Designing a nanobody against 7-carboxy-7-deazaguanine synthase

A tryptophan sits on a strand of the target, just past a loop of alternating acidic and nonpolar patches. The protein is 7-carboxy-7-deazaguanine synthase from a Chthoniobacterales bacterium, and the binder modelled against this site is a nanobody. All the structures and binding outcomes here are computed, and none has been measured.

Target sequence: MRYPLAPNPIFWTIQGEGHLRGQQMCFVRLAGCSVGCPGCDTDYRKQEMATPEEIAARADAIVPANARERWVWLTGGEPTDHKLPELIAALRERRFSIALATSGHREVVAEVDWLSVSPHHPEKWVQLSGSEVKIVPGLNGFGIEDFRKARPDEQTQFVYRFVQPLSIGKQEDAESLRTCLEFLRGEPEWRLSRQDHHYWNVA

Starting nanobody: EVQLVESGGGLVQPGGSLRLSCVGSGRSSIILDQGWYRQAPGQEPEFLARIGELDFTKYADSVKGRFTISRDLAKSTVYLQMDYLKPEDTAVYYCNALIKRTFRLAWGQGTQVTVSS

Predicted structure:
């Protein structure tokens, strides 16, 4: 099987979001997204195609020799638009731990070590369990309560729950941040996530 | 594969108490968060309680102060202590568990609780 790759598809960096914030890891960015988010900046017209073994070899080649953690952050457009088991198996043969980032518009059928769900549309959110959920107030015009009305917290199961301010480019939206902070005053189970890689100048 | 079996349901008078148990079998070391839900005929399932890492607990407002979730990881068992039961608590009670790696929910088959005046 061959997978379309986003531009600059495979690189070593620091995770800026969620529970794994601060963890160094390999990002693998697949192209293709059926979610249709406004403001998506991925250019799909120049798609490189690669096999699972080619992707795994490229990821392996960029891991620093003394890295104690070998993570792949599988992301891009929407990784669940692709059949992932072959790719995940190839990455595991290279001794990677697998984190999958998804909008949750498809049920995840692959086994992964970390499942990060960031729903983009309340009515298209079907992956209701995972390691973490990140809700972004203002994303596609939806607020926190739009997601929680569609999927009440009690009908989902995530180990960690985040609200994350919307960013436009590298700029965090002040109103979205204010919304997150106000929400958190009443919700001690939830945590703040920020896109810290924007402030670290690693992206 | 994890299988969950609820027990401890039955008939109880209003104001009474019951303790439900949910025993997991299979590879119980891969169980993350566990919870209790209930469903009365013709109604949507209702969340009751959840217990997670470091025994963090959460309760629905409708049962807070009357229901207590706990677990014994060595026995792969989660409990729901239900006190001051009311006729409105009549339902089938289900446990579930979030399974590591698949991140799917395993559900039990349910146990009937009937609170009859």
């Amino acid at each position: 099987m061959r997978y379309p790759l986003a531009p600059n598809p495979i690189f070593w960096t620091i995770q800026g979001e969620g529970h794994l914030r601060g963890q160094q890891m390999c990002f693998v960015r697949l192209a293709g997204c059926s979610v249709g988010c406004p403001g998506c900046d991925t250019d799909y017209r120049k798609q490189e195609m690669a096999t699972p073994e080619e992707i795994a070899a490229r990821a392996d080649a960029i891991v620093p020799a003394n890295a104690r953690e070998r993570w792949v952050w599988l992301t891009g457009g929407e990784p669940t638009d692709h059949k992932l088991p072959e790719l995940i198996a190839a990455l595991r043969e290279r001794r990677f731990s697998i984190a999958l980032a998804t909008s949750g518009h498809r049920e995840v059928v692959a086994e992964v070590d970390w499942l990060s769900v960031s729903p983009h549309h309340p009515e298209k959110w079907v992956q209701l369990s995972g390691s973490e959920v990140k809700i972004v107030p203002g994303l596609n015009g939806f607020g926190i309560e739009d997601f929680r009305k569609a999927r009440p917290d009690e009908q989902t199961q995530f180990v960690y729950r985040f609200v994350q301010p919307l960013s436009i480019g590298k700029q965090e939206d002040a109103e979205s941040l204010r919304t997150c902070l106000e929400f958190l005053r009443g919700e001690p189970e939830w945590r703040l996530s920020r896109q810290d890689h924007h402030y670290w100048n690693v992206a | 594969e994890v299988q969950l079996v609820e027990s401890g349901g039955g008939l109880v008078q209003p104001g009474g108490s019951l303790r439900l148990s949910c025993v997991g079998s299979g590879r119980s070391s891969i169980i993350l968060d566990q919870g209790w839900y209930r469903q009365a005929p013709g109604q949507e399932p209702e969340f009751l309680a959840r217990i997670g890492e470091l025994d963090f607990t959460k309760y629905a407002d409708s049962v807070k102060g009357r229901f207590t979730i706990s677990r014994d990881l060595a026995k792969s068992t989660v409990y729901l202590q239900m006190d001051y039961l009311k006729p409105e608590d009549t339902a089938v009670y289900y446990c579930n568990a979030l399974i590591k790696r698949t991140f799917r929910l395993a559900w039990g088959q349910g146990t009937q609780v009937t609170v009859s005046s």

Numbering runs sequentially along each chain, without an antibody scheme. The binder's CDR3 lies against that tryptophan, W114, and the loop before it. CDR1 meets target V159, while CDR2 reaches target D153, Y160 and E189. Each variant makes replacements in the best binder so far, called the parent.

Relative to the starting parent, L98K is predicted to bind much worse. This CDR3 leucine grazes target S129, G130, Q157 and V159, and with lysine there is no reliable model of the complex. None of those neighbours is acidic, so the new charge may be partly buried without a partner.

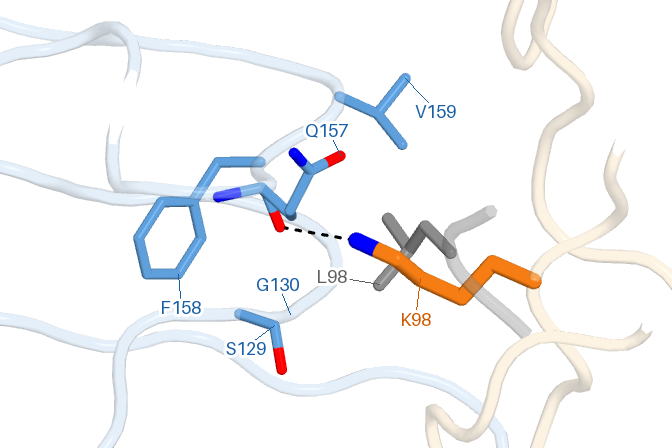
Binder L98K beside target S129, G130 and Q157 to V159, with the old side chain gray, the new one orange and target residues blue. In every panel, a dashed line is a polar contact in that particular model; the text counts only contacts that most of the models share.

Against the parent, D33W loses on predicted binding. The aspartate, in CDR1, lightly touches target Q157, F158 and V159. The tryptophan variant cannot be placed with confidence, perhaps because its double ring needs more room than this spot offers.

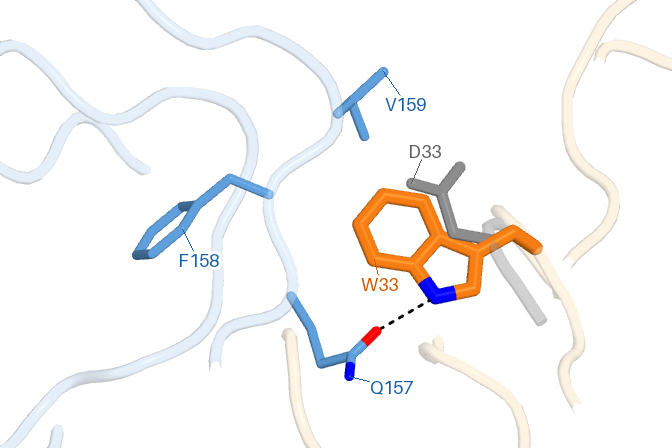
Binder D33W beside target Q157, F158 and V159.

After R104F, the binder is predicted to show a large loss in affinity. R104 in CDR3 forms a salt bridge with target E107, which phenylalanine cannot do, and the variant finds no convincing position on the target. This suggests that the positive charge matters.

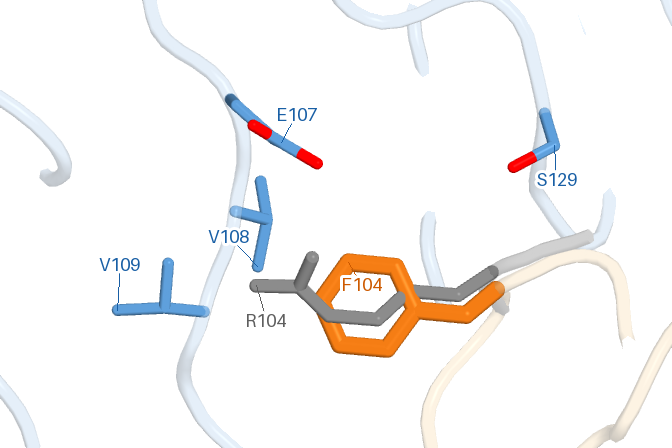
Binder R104F with target E107, V108, V109 and S129.

E53L/F103Y is expected to bind much worse than the parent. E53 in CDR2 hydrogen-bonds to target Y160. F103 in CDR3 nestles among target V112, D113, W114, L115, G130 and S131, with a backbone hydrogen bond to S129. Tyrosine's extra hydroxyl may not fit there, but with paired replacements and no dependable structure, neither can be singled out.

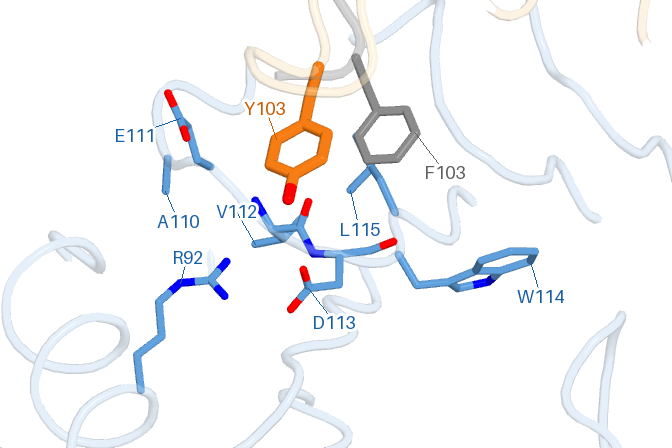
Binder F103Y, laid onto the parent's pose, with target R92 and A110 to L115.

Against the parent, still the starting design, R101Y wins on predicted binding by a wide margin. The CDR3 arginine sits close to another positive charge, target R92. Tyrosine keeps the backbone-to-backbone hydrogen bond with target V112 and rests against E111 and D113. Relief from repulsion and added packing plausibly both help. This variant becomes the parent.

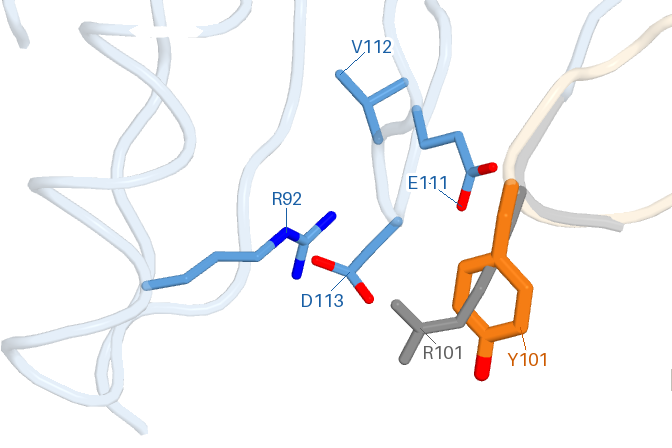
Binder R101Y with target R92, E111, V112 and D113.

After F103N, affinity is expected to fall far below the new parent's. The ring that fills the pocket around target W114 and L115 gives way to a small polar amide, and the modelled binding position becomes uncertain. With nothing else changed, this points to F103 as a hydrophobic anchor.

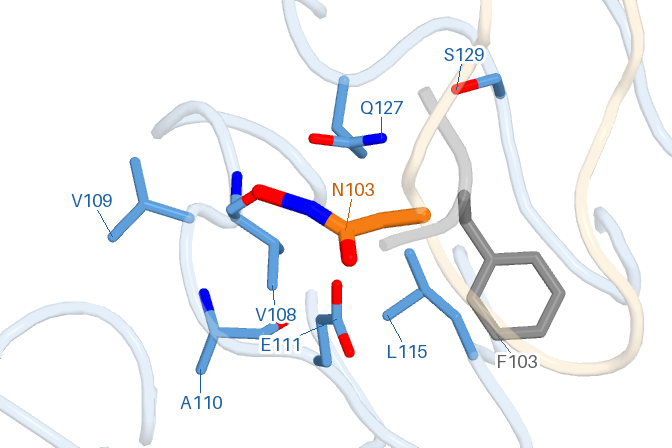
Binder F103N with target V108 to E111, L115, Q127 and S129.

Relative to the parent, D33L/L105G is predicted to bind better. Leucine at 33 packs against target Q157, F158 and V159, which aspartate only brushes, while glycine at 105 in CDR3 gives up most of the contact with Q157. Elsewhere, binder K100 settles against target D113, binder R50 trades its salt bridge with target E189 for a hydrogen bond to the T156 backbone, and framework Y37 loses its bond to the backbone of target E154. A medium-sized nonpolar residue may suit position 33 better than aspartate or tryptophan, though the gain cannot be assigned to either replacement alone. Both join R101Y in the parent.

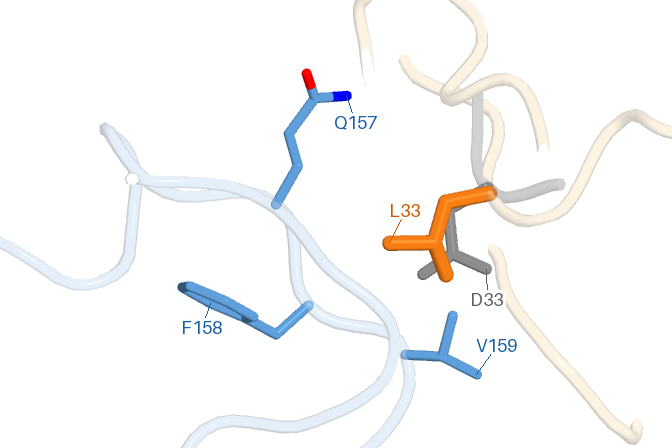
Binder D33L beside target Q157, F158 and V159.

Against this parent, K100P loses heavily on computed binding. The CDR3 lysine lies against target D113, whereas proline makes no lasting contact. Binder L33 also slips off target V159, and binder R50 returns from target T156 to E189. Proline restricts the backbone, so it may reshape CDR3 and shift how the nanobody sits.

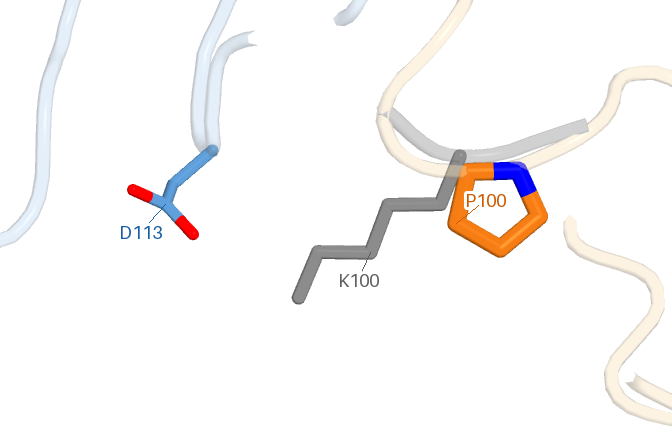
Binder K100P with target D113.

After R104K, the binder is predicted to have about the parent's affinity. Lysine keeps the salt bridge with target E107 but lacks the hydrogen bond that arginine makes in this parent to the backbone of target V108. Taken with R104F, this suggests that charge is the main requirement. The parent keeps its arginine.

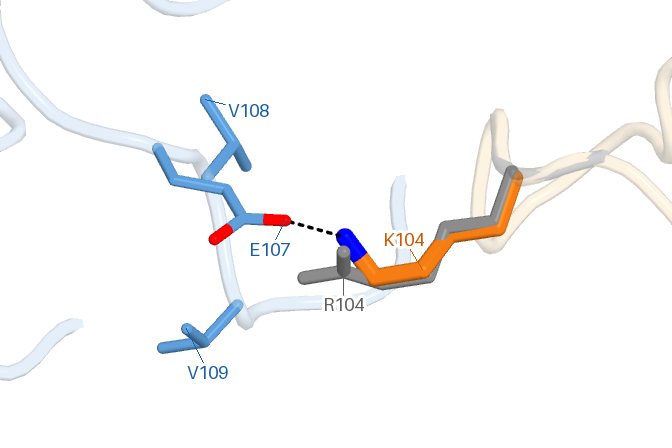
Binder R104K with target E107, V108 and V109.

Y101R is predicted to bind worse than the parent. Arginine keeps the backbone bond to target V112 and even forms salt bridges with E111 and D113. However, it is again close to target R92, and binder K100 and F103 both lose their packing against D113. The salt bridges apparently do not cover those costs.

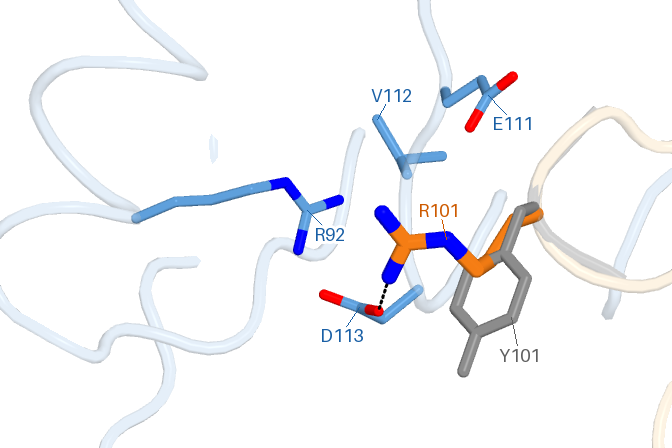
Binder Y101R with target R92, E111, V112 and D113.

Against the parent, T102M is expected to lose on binding by a wide margin. Both side chains at this CDR3 position lean on target E111, and the only other change is that binder K100 leaves target D113. The contacts do not explain so large a drop. Threonine's branched shape might help hold the loop in place.

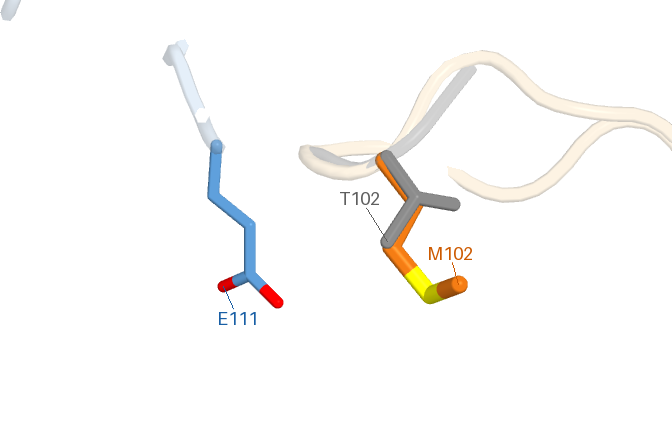
Binder T102M beside target E111.

After R50K/F103L, a large loss in affinity is expected. R50 in CDR2 bonds to the backbone of target T156, close to the like charge of R161, and binder F103 occupies the pocket by target W114. The variant has no trustworthy bound structure. Leucine may underfill the pocket, consistent with F103N, but the shorter lysine could also contribute.

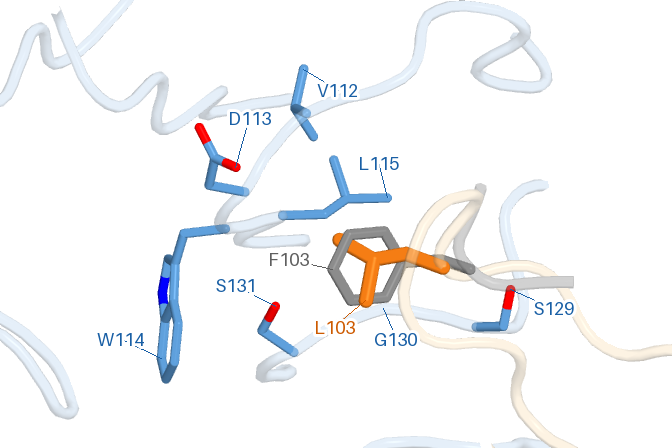
Binder F103L with target V112 to L115 and S129 to S131.

Relative to the parent, E53F/L54D is predicted to bind about the same. In CDR2, position 53 exchanges a hydrogen bond to target Y160 for packing against V159 and Y160, while neither residue at 54 stays in touch with the target. It looks like an even trade, and the parent is unchanged.

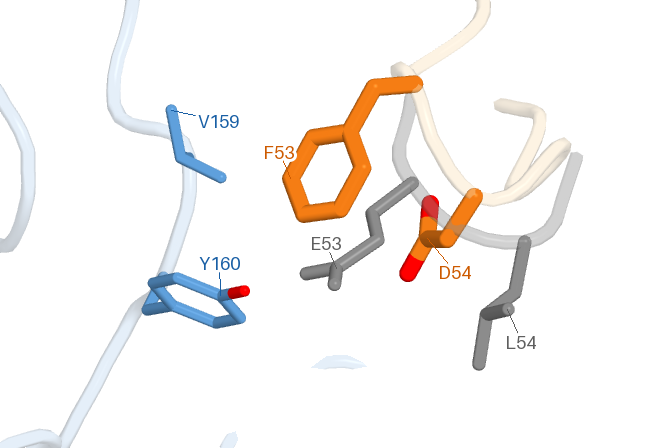
Binder E53F/L54D with target V159 and Y160.

Against the parent, I30S/K100P loses badly on modelled binding. Position 30 in CDR1 has no stable contact before or after. Proline again gives up target D113, and binder L33 comes away from target F158 and V159. Binder Y37 regains target E154, and binder R50 moves from target T156 to E189. Since K100P does similar damage alone, it is the likelier cause.

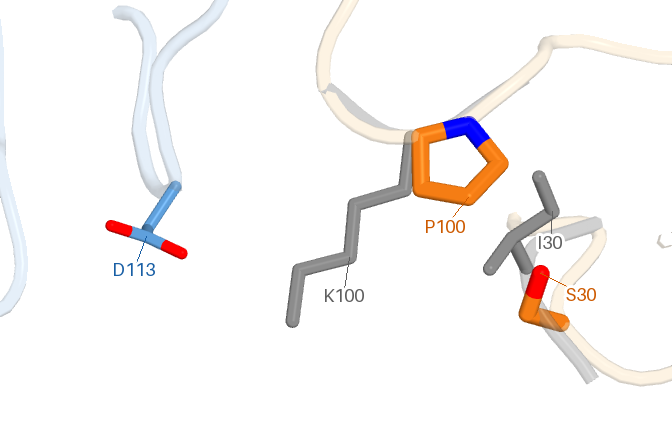
Binder I30S/K100P with target D113.

After Y101T, predicted affinity drops far below the parent's. Threonine retains the backbone bond to target V112 and the packing against E111, but loses D113. Merely avoiding a positive charge near target R92 therefore seems insufficient, and tyrosine's broad ring probably contributes in its own right.

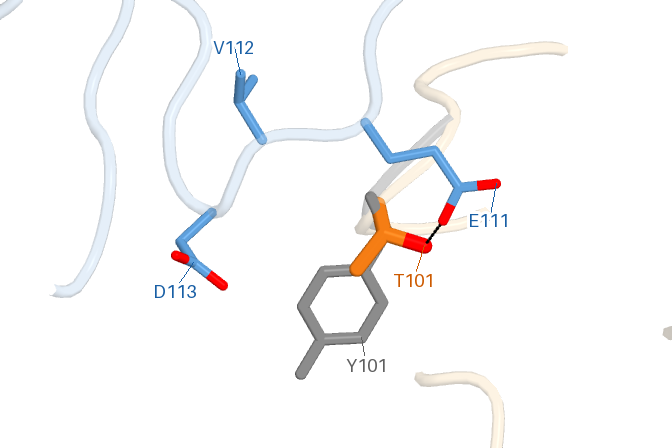
Binder Y101T with target E111, V112 and D113.

G52A/K100P is expected to bind much worse than the parent. Neither glycine nor alanine at 52 in CDR2 holds a contact with the target, and position 100 again loses target D113. The proline is enough to account for the result, leaving the alanine's own effect unknown.

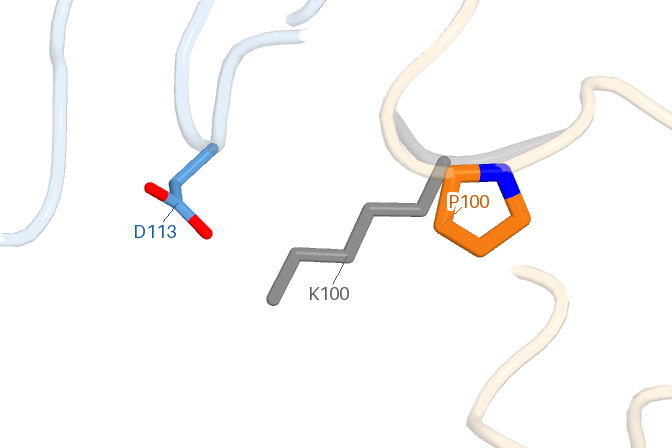
Binder K100P beside target D113.

Against the parent, I30S/L54D roughly ties on predicted binding and is not carried forward. Neither position engages the target in either design. Binder E53 loses its hydrogen bond to target Y160, and binder K100 its contact with target D113, at no evident cost. That suggests K100P does its harm through loop shape more than through the missing lysine contact.

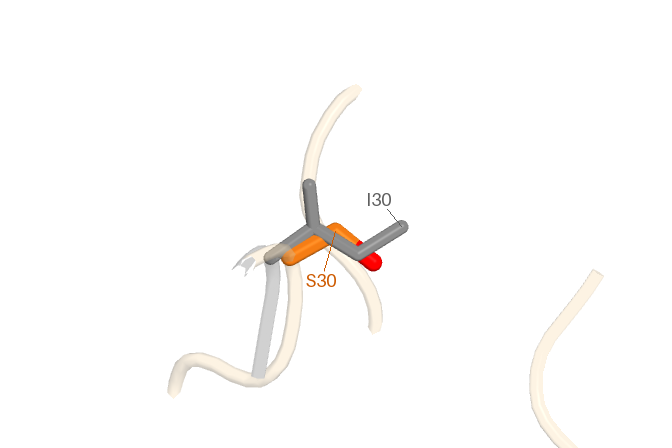
Binder I30S, with no target residue near enough to draw.

The best design overall is D33L/R101Y/L105G. It is predicted to bind much better than the starting nanobody, and its interface is modelled with confidence.

Final nanobody: EVQLVESGGGLVQPGGSLRLSCVGSGRSSIILLQGWYRQAPGQEPEFLARIGELDFTKYADSVKGRFTISRDLAKSTVYLQMDYLKPEDTAVYYCNALIKYTFRGAWGQGTQVTVSS

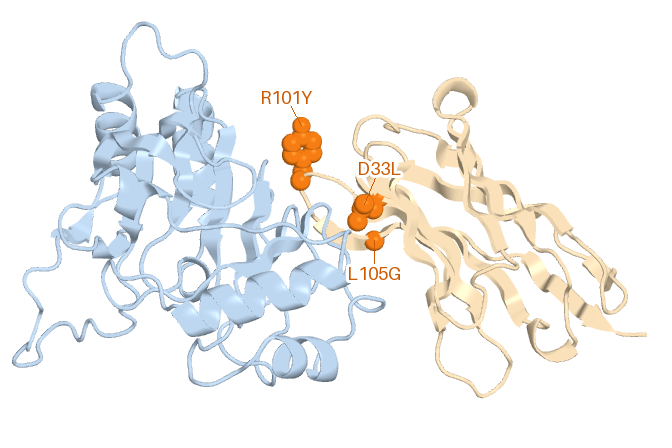
The whole final complex, with the target pale blue, the binder pale orange and the side chains that differ from the start as orange spheres.

The predictions favor a binder whose CDR3 fits closely along target E107 to L115. That means phenylalanine at binder position 103 for the pocket by target W114, tyrosine at 101 against target E111 and D113, and arginine or lysine at 104 facing target E107. At target Q157 to V159, they favor leucine at binder positions 98 and 33, the latter tested only alongside glycine at 105. Threonine is best kept at 102, while binder positions 30, 53 and 54 appear more tolerant.

The binder replacements they disfavor are proline at 100, lysine at 98, tryptophan at 33, methionine at 102, phenylalanine at 104, and arginine or threonine at 101. Every variant that replaces F103, alone or in a pair, is predicted to bind much worse, so that ring is best left in place.